User: The target is the probable carboxylesterase Culp2 from Mycobacterium bovis.

Target sequence: GYPGAVAPATAACPDAEVVFARGRFEPPGIGTVGNAFVSALRSKVNKNVGVYAVKYPADNQIDVGANDMSAHIQSMANSCPNTRLVPGGYSLGAAVTDVVLAVPTQMWGFTNPLPPGSDEHIAAVALFGNGSQWVGPITNFSPAYNDRTIELCHGDDPVCHPADPNTWEANWPQHLAGAYVSSGMVNQAADFVAGKLQ

Starting nanobody: EVQLVESGGGLVKPGGSLRLSCAASGFTLRKTDSAWFRQAPGKEREFVSAIDLTGKTNYVDSVKGRFTISRDNAKNSLYLQMNSLRAEDTAVYYCAAFDPRYFFSNSNSYWGQGTLVTVSS

The two are predicted to dock like this:
């Protein structure tokens, strides 16, 4: 009933929330890179860090992921306006994040762009294996994030270092999630983001 | 002429087993990340299992220990061995492949037509 019901308002807003899109063909959740990143970040801050797993098939439907990420950011901005949001992604999920942060209007299947002012709620951005090399880093298209974005590319990962098409097959293992974790880049990103949350 | 053709679906009792096959033509599966997805009536398509080009496998939690994905490079085929089937496994199962050489192309993924699996007493 209305009077005397236990309100879920004591499910208090976290201090920060990682909003993470996993890579292609990873199971639902935040994927290998996402899990390692959140674990590392939590170990480096004395803050309550929440996690939201972007809901999408992780096949090739970037627009489904972008609409979900955008909707969640907007929901958090309304319900938890002081929560410091950390959007991010690995591989296909980095492309999801690129669309949300760089595309300000409806385009194709992306029907729910972030409203103006949403950047006020975003404290940091973490991108792994992002295909931004062809057009430049996300900050070229979304200058509000210039001082708060880390984009990491492991070794000769052909997604973010596509120098020679003939080497894509040989270099593809450098793109895999395990390579980003074992290389220490997840810890590098966590250090950067921890600095932005303080 | 890139094709993925699924087979092996059918009607099976709870607790039973089925083996789905996906034959690829026009490209080499060994050079792709390959996956099975499924779609139950009235629900969105969902991830089931994947095998990457290095042979590493992933499964959605609801099928771990019951389903096994494999790839036979000599037959250019992907398989899903489904054991201990439950009513909630009823769905159309789709084979998919992603070719990393075409990461930036709109046509970087291939899908089969689907094969129906019905688990019913």
């Amino acid at each position: 009933g209305y009077p005397g019901a236990v309100a879920p308002a004591t499910a208090a807003c976290p201090d920060a929330e990682v909003v993470f899109a996993r890579g292609r063909f990873e199971p639902p959740g935040i994927g290998t890179v996402g899990n390692a990143f959140v674990s590392a970040l939590r170990s480096k801050v004395n803050k309550n860090v929440g996690v939201y797993a972007v809901k999408y098939p992780a096949d090739n439907q970037i627009d489904v992921g972008a609409n979900d990420m955008s909707a969640h950011i907007q929901s958090m901005a309304n319900s938890c306006p002081n929560t410091r949001l950390v959007p991010g992604g690995y591989s296909l999920g980095a492309a999801v994040t690129d669309v949300v942060l760089a595309v300000p209007t409806q385009m194709w299947g992306f029907t729910n762009p972030l409203p103006p002012g949403s950047d006020e709620h975003i404290a940091a951005v973490a991108l792994f294996g992002n295909g931004s090399q062809w057009v430049g880093p996300i900050t070229n298209f979304s200058p509000a994030y210039n001082d708060r974005t880390i984009e990491l590319c492991h070794g000769d990962d052909p997604v973010c270092h596509p120098a020679d098409p003939n080497t894509w097959e040989a270099n593809w293992p450098q793109h895999l999630a395990g390579a980003y974790v074992s290389s220490g880049m997840v810890n590098q990103a966590a250090d950067f983001v921890a600095g932005k949350l303080q | 002429e890139v094709q993925l053709v699924e087979s092996g679906g059918g009607l099976v009792k709870p607790g039973g087993s089925l083996r789905l096959s996906c034959a690829a033509s026009g490209f080499t599966l060994r050079k792709t990340d390959s996956a099975w997805f499924r779609q139950a009536p009235g629900k969105e398509r969902e991830f089931v299992s994947a095998i990457d080009l290095t042979g590493k496998t992933n499964y959605v939690d609801s099928v771990k220990g019951r389903f096994t994905i494999s790839r036979d490079n000599a037959k250019n085929s992907l398989y899903l061995q489904m054991n201990s089937l439950r009513a909630e496994d009823t769905a159309v199962y789709y084979c998919a492949a992603f070719d990393p050489r075409y990461f930036f192309s709109n046509s970087n993924s291939y899908w089969g037509q689907g094969t129906l699996v019905t688990v019913s007493s």

Advisor: All structures and binding outcomes here are computational predictions, and none has been measured.

User: Numbering each chain sequentially, what does F103R in the binder's CDR3 do?

Advisor: The modelled interface deteriorates sharply. Binder Phe103 rests against the target's Val159, Trp168 and Trp172, whereas the arginine variant cannot be placed reliably. This hydrophobic patch probably suits an aromatic ring much better than a charge that needs water or a polar partner.

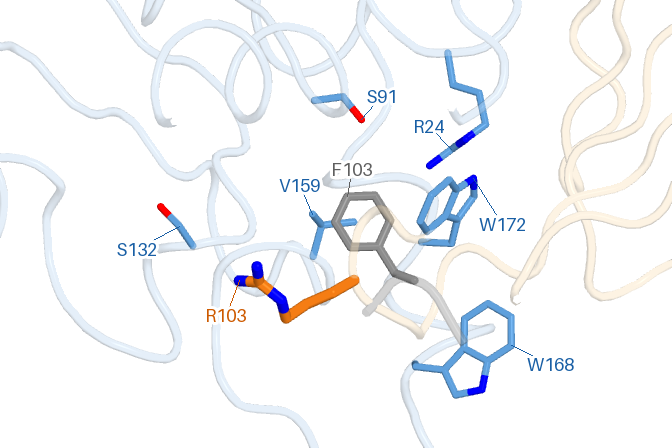
F103R near target Val159, Trp168 and Trp172, with the old side chain gray, the new one orange and target residues blue. Each close-up shows one of several predicted models, with close polar atoms joined by dashes; the discussion ignores those that don't recur across predictions.

User: What about D33E in CDR1?

Advisor: The modelled interface improves, and this variant becomes the running best. Both acids lie against target Phe25, but glutamate also forms a hydrogen bond to target Trp172. Its extra methylene plausibly brings the carboxylate within reach of the indole NH.

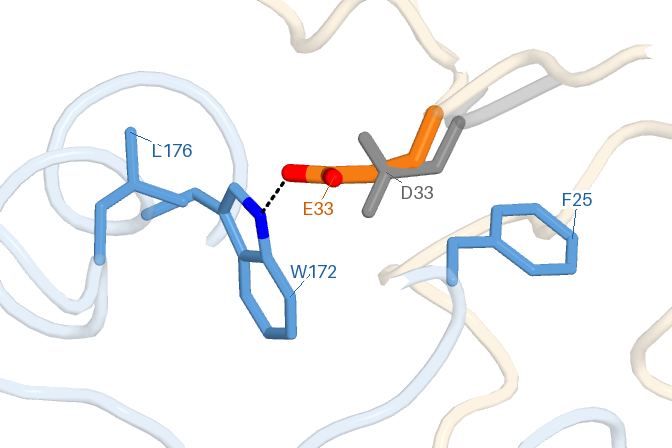
D33E with target Phe25, Trp172 and Leu176.

User: And adding T54V in CDR2 with S109I in CDR3?

Advisor: Together they improve the modelled interface greatly, and both are carried forward. Binder Val54 keeps threonine's contact with target Pro173 and adds Leu176. Binder Ser109 only grazes the target's Arg24 and Asn60, while isoleucine settles against its Phe25, Asp59 and Asn60. Replacing hydroxyls with branched hydrocarbon probably tightens the packing, though neither mutation can be credited alone.

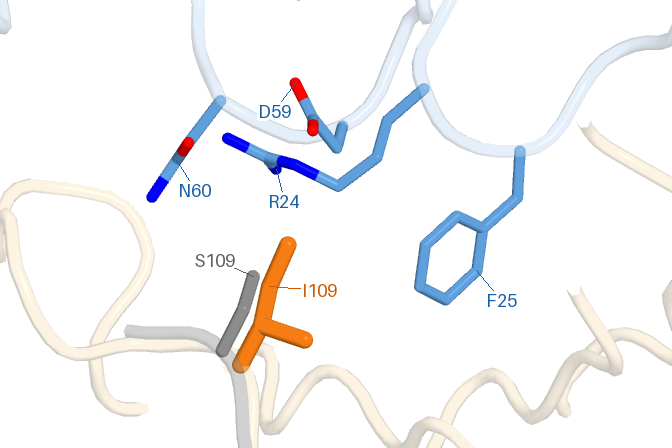
S109I with target Arg24, Phe25, Asp59 and Asn60.

User: How does N108W in CDR3 fare?

Advisor: The modelled interface deteriorates severely. Binder Asn108 brushes target Arg24 and Asn60, and tryptophan finds no lasting partner. Binder Arg101 gains contact with target Trp168, but binder Phe103 loses it, and the salt bridge from binder Lys31 to target Glu169 disappears. The bulky ring may disturb the loop's arrangement.

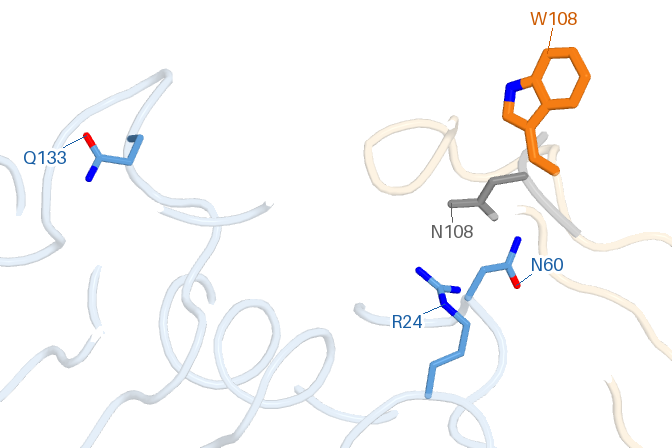
N108W with target Arg24, Asn60 and Gln133.

User: What happens with E33F in CDR1 and P100V in CDR3?

Advisor: There is a large deterioration in the modelled interface. In the running best, binder Glu33 and Pro100 both touch target Trp172, with Glu33 also hydrogen-bonding to it. The variant has no dependable pose. Losing that bond or proline's backbone constraint could be responsible.

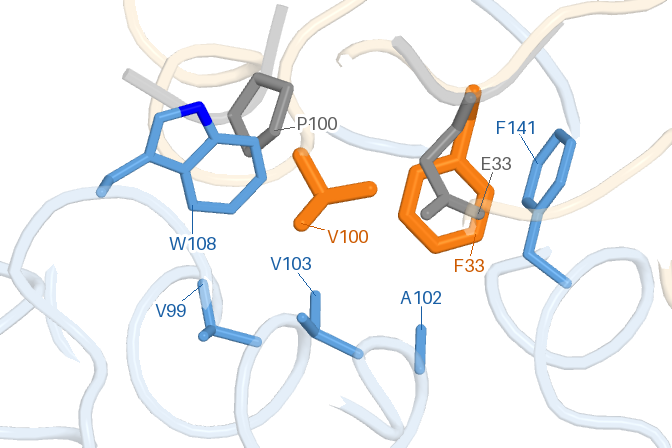
E33F and P100V, with the old binder overlaid on the new pose, near target Val99, Trp108 and Phe141.

User: What does Y59K in CDR2 do?

Advisor: The modelled interface is essentially unchanged, so the running best keeps Tyr59. Either side chain only skims target Pro27, suggesting a peripheral position. New salt bridges elsewhere, from binder Arg30 and Arg45 to target Glu169 and Asp59 respectively, bring no net benefit.

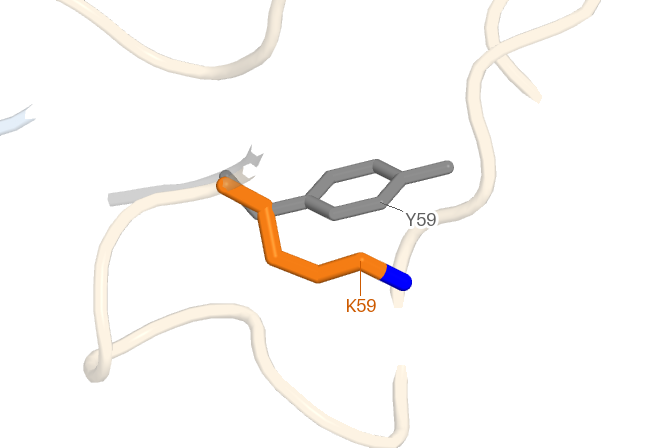
Y59K, with no target residue near enough to draw.

User: Suppose K31N in CDR1 comes with N58F and Y59M in CDR2?

Advisor: The modelled interface deteriorates. Neutral asparagine cannot keep binder Lys31's salt bridge to target Glu169. Binder Phe58 and Met59 merely reproduce their predecessors' contacts with target Pro27, one close and one faint. The lost charge pair may contribute, but binder Arg101 forms a replacement and binder Ile109 loses target Asn60, so the cause is unclear.

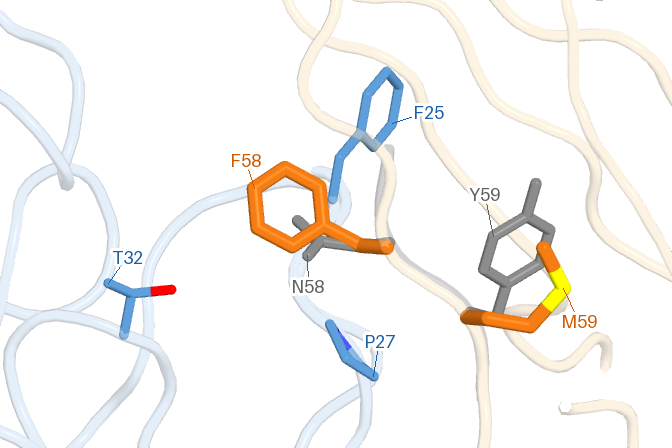
N58F and Y59M with target Phe25, Pro27 and Thr32.

User: How about F103W and N108L, both in CDR3?

Advisor: This pair makes the modelled interface deteriorate markedly. Binder Trp103 keeps phenylalanine's partners and adds target Trp134 and Pro158, while binder Leu108 loses asparagine's light contacts. Across the site, binder Leu53 and Val54 part from target Trp172 and Leu176 respectively. The larger ring may shift the binder, but position 108 is also suspect, given the result for N108W.

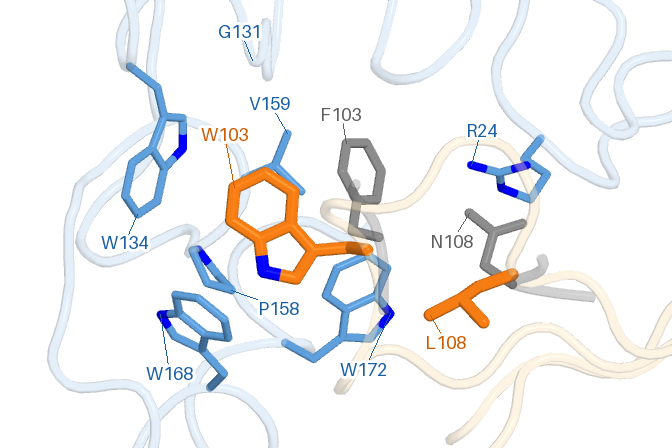
F103W and N108L with target Arg24, Trp134, Pro158, Val159, Trp168 and Trp172.

User: What of E33D, L53F and R101M, one in each CDR?

Advisor: The modelled interface holds level, and the running best stays. Binder Asp33 gives up the hydrogen bond to target Trp172. Binder Phe53 extends leucine's contact with that tryptophan to target Glu169 and Pro173, and binder Met101 meets target Trp168 more closely than arginine does. Added packing may offset the lost bond.

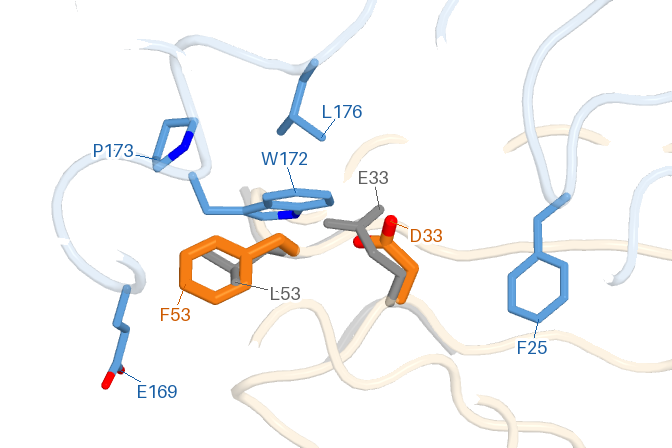
E33D and L53F with target Phe25, Glu169, Trp172 and Pro173.

User: And F104T in CDR3?

Advisor: The modelled interface deteriorates. Binder Phe104 covers target Gly131, Gln133 and Trp168, whereas threonine makes no consistent contact, probably because it is too short. The neighbouring binder Phe103 also loses target Trp172, so the ring at 104 may help position the loop.

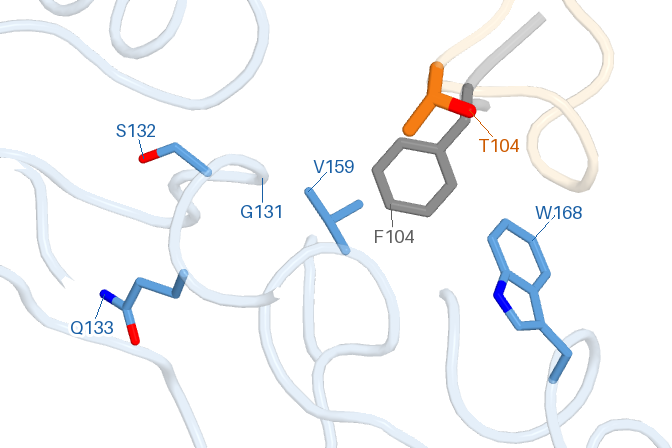
F104T with target Gly131, Gln133 and Trp168.

User: What follows from E33I and S34M in CDR1, plus P100G in CDR3?

Advisor: A steep deterioration of the modelled interface follows. No reliable pose emerges to replace the contacts of binder Glu33 and Pro100 with target Trp172, or binder Ser34's faint touch on target Phe25. Isoleucine's side chain cannot hydrogen-bond, and glycine probably loosens the loop, but the mutations' effects cannot be separated.

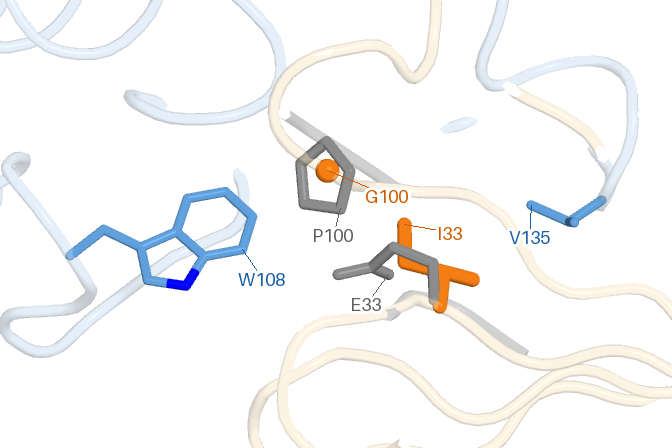
E33I and P100G, with the old binder overlaid on the new pose, near target Trp108 and Val135.

User: How do F104H and S105T in CDR3 compare?

Advisor: They leave the modelled interface about the same and are not kept. Binder His104 trades phenylalanine's partners for packing and a hydrogen bond with target Trp134. Position 105 makes no sustained contact either way. Set beside F104T, this suggests that a polar ring can serve at 104 where a short polar side chain falls short.

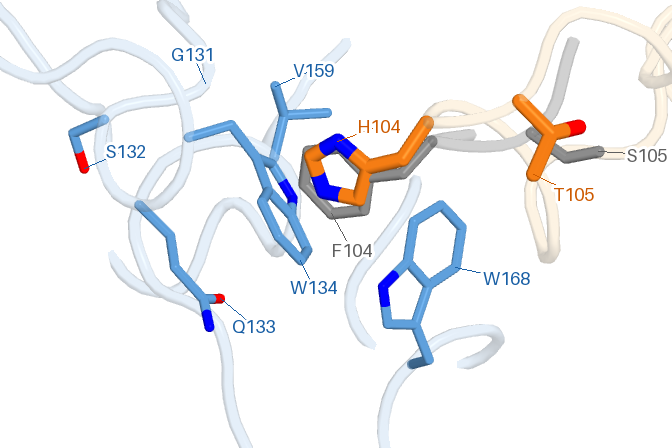
F104H and S105T with target Gly131, Gln133, Trp134 and Trp168.

User: And F103Y with S105L in the same loop?

Advisor: There is no appreciable change in the modelled interface, and the running best stands. Binder Tyr103 meets target Val159, Trp168 and Trp172 just as phenylalanine does, while binder Leu105, like serine, has no regular partner. The patch appears to accept an added hydroxyl when the ring's size is preserved.

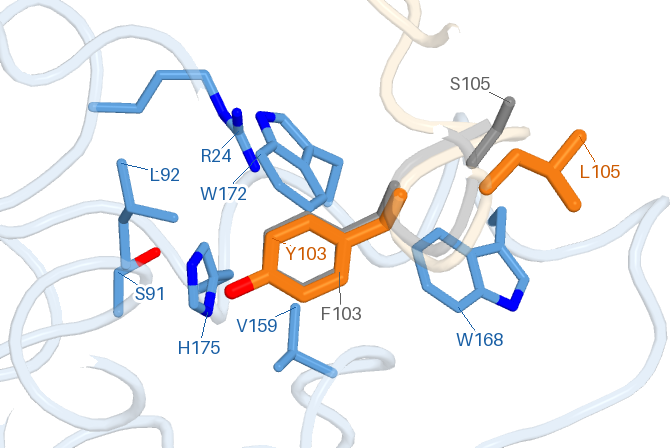
F103Y and S105L with target Val159, Trp168, Trp172 and His175.

User: What does E33F do by itself?

Advisor: The modelled interface deteriorates greatly. The binder adopts a different pose, with its Phe33 against target Phe141 instead of Phe25 and Trp172. Although those original neighbours are aromatic, the space beside them seems to suit a slender hydrogen-bond acceptor. This mutation could account for the earlier result with P100V, leaving proline's own importance unsettled.

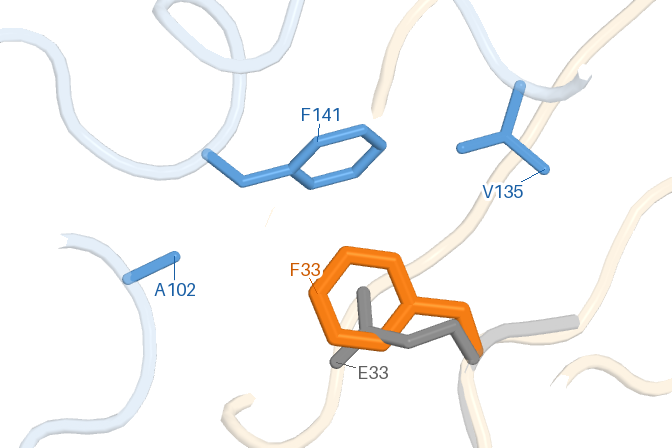
E33F, with the old binder overlaid on the new pose, near target Ala102, Val135 and Phe141.

User: What if E33D and L53F are combined with I109A in CDR3?

Advisor: Then the modelled interface deteriorates heavily, with no trustworthy pose. The first two mutations are tolerated alongside R101M, which points toward I109A without isolating it. Alanine is probably too small to replace binder Ile109 against target Phe25, Asp59 and Asn60, a loss that may matter more without Glu33's hydrogen bond.

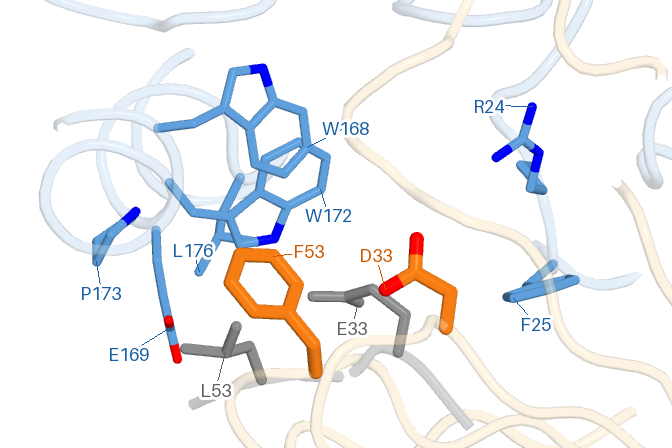
E33D and L53F with target Phe25, Glu169, Trp172 and Pro173.

User: How about K31E in CDR1 with P100F and Y102F in CDR3?

Advisor: The modelled interface probably deteriorates, so the variant is set aside. Binder Glu31 puts a negative charge beside target Glu169, where lysine forms a salt bridge, making repulsion a plausible cause. Binder Phe100 keeps proline's contact with target Trp172 and adds Glu169, while position 102 stays unengaged. Binder Glu33 also loses contact with target Phe25.

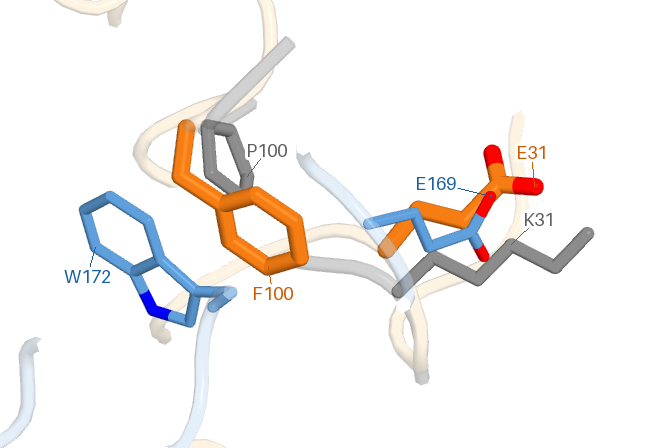
P100F and K31E with target Glu169 and Trp172.

User: What about L53F in CDR2 with D99N and Y102N in CDR3?

Advisor: The modelled interface improves slightly, and all three mutations join the running best. Binder Leu53 contacts target Trp172, while the broader phenylalanine spans target Glu169, Trp172 and Pro173. Binder positions 99 and 102 have no stable contact before or after, and a backbone hydrogen bond between binder Asn106 and target Asn60 is lost. Wider packing is a plausible source of the gain, though the CDR3 mutations could act indirectly.

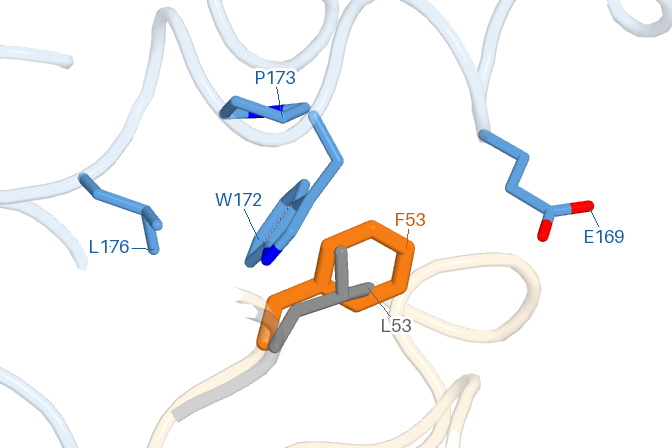
L53F with target Glu169, Trp172, Pro173 and Leu176.

User: What does A96V do at the base of CDR3?

Advisor: The modelled interface stays much as it is, so alanine remains. Binder Ala96 scarcely reaches target Phe25, and valine makes fuller contact, while binder Val60 loses target Pro28. There seems to be room for a slightly larger side chain, without a net reward.

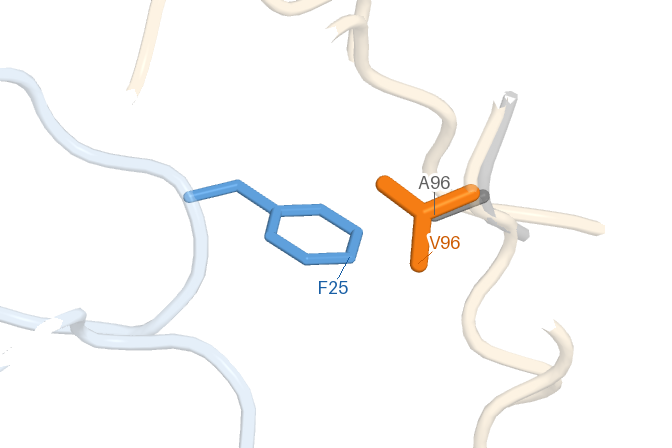
A96V with target Phe25.

User: And A96W?

Advisor: The modelled interface deteriorates drastically. Alanine's light touch on target Phe25 gives way to a binder that cannot be placed with confidence. A space that accommodates valine probably cannot hold an indole.

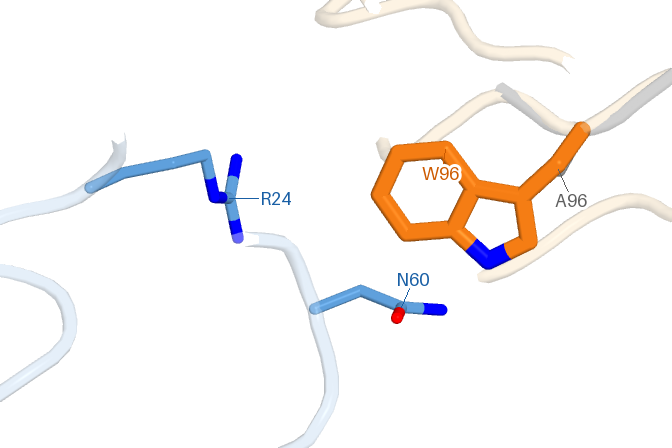
A96W, with the old binder overlaid on the new pose, near target Arg24 and Asn60.

User: Which design is best overall?

Advisor: It is the variant carrying D33E, L53F, T54V, D99N, Y102N and S109I. Its modelled interface is confidently predicted and improves greatly on the start.

Final sequence: EVQLVESGGGLVKPGGSLRLSCAASGFTLRKTESAWFRQAPGKEREFVSAIDFVGKTNYVDSVKGRFTISRDNAKNSLYLQMNSLRAEDTAVYYCAAFNPRNFFSNSNIYWGQGTLVTVSS

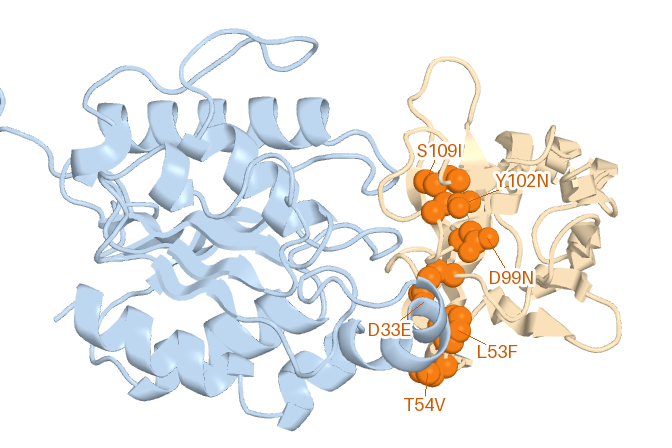
The whole final complex, with the target pale blue, the binder pale orange and side chains that differ from the start as orange spheres.

User: What does this target want from a binder?

Advisor: The predictions favor close packing around two aromatic regions. Target Phe25 is surrounded by binder Ala35, Phe37, Phe47, Ala50, Phe98 and Ile109, so framework residues share the work with the loops. The target's helical stretch bearing Trp168, Trp172 and Pro173 is covered by binder Phe53, Val54, Phe98, Pro100, Phe103 and Phe104. Binder Glu33 links the regions, touching target Phe25 and hydrogen-bonding to Trp172, while binder Lys31 pairs with target Glu169.

On the binder, the predictions favor glutamate at 33, phenylalanine or tyrosine at 103, a ring at 104 and a small side chain at 96. They also lean toward lysine at 31, phenylalanine at 53, proline at 100 and branched hydrophobic residues at 54 and 109, though that evidence comes from combined mutations.

They disfavor hydrophobic replacements at 33, arginine at 103, threonine at 104, tryptophan at 96 or 108, and probably an acid at 31. Extra contacts appear to help only when the existing fit around the target's Phe25 and Trp172 is preserved.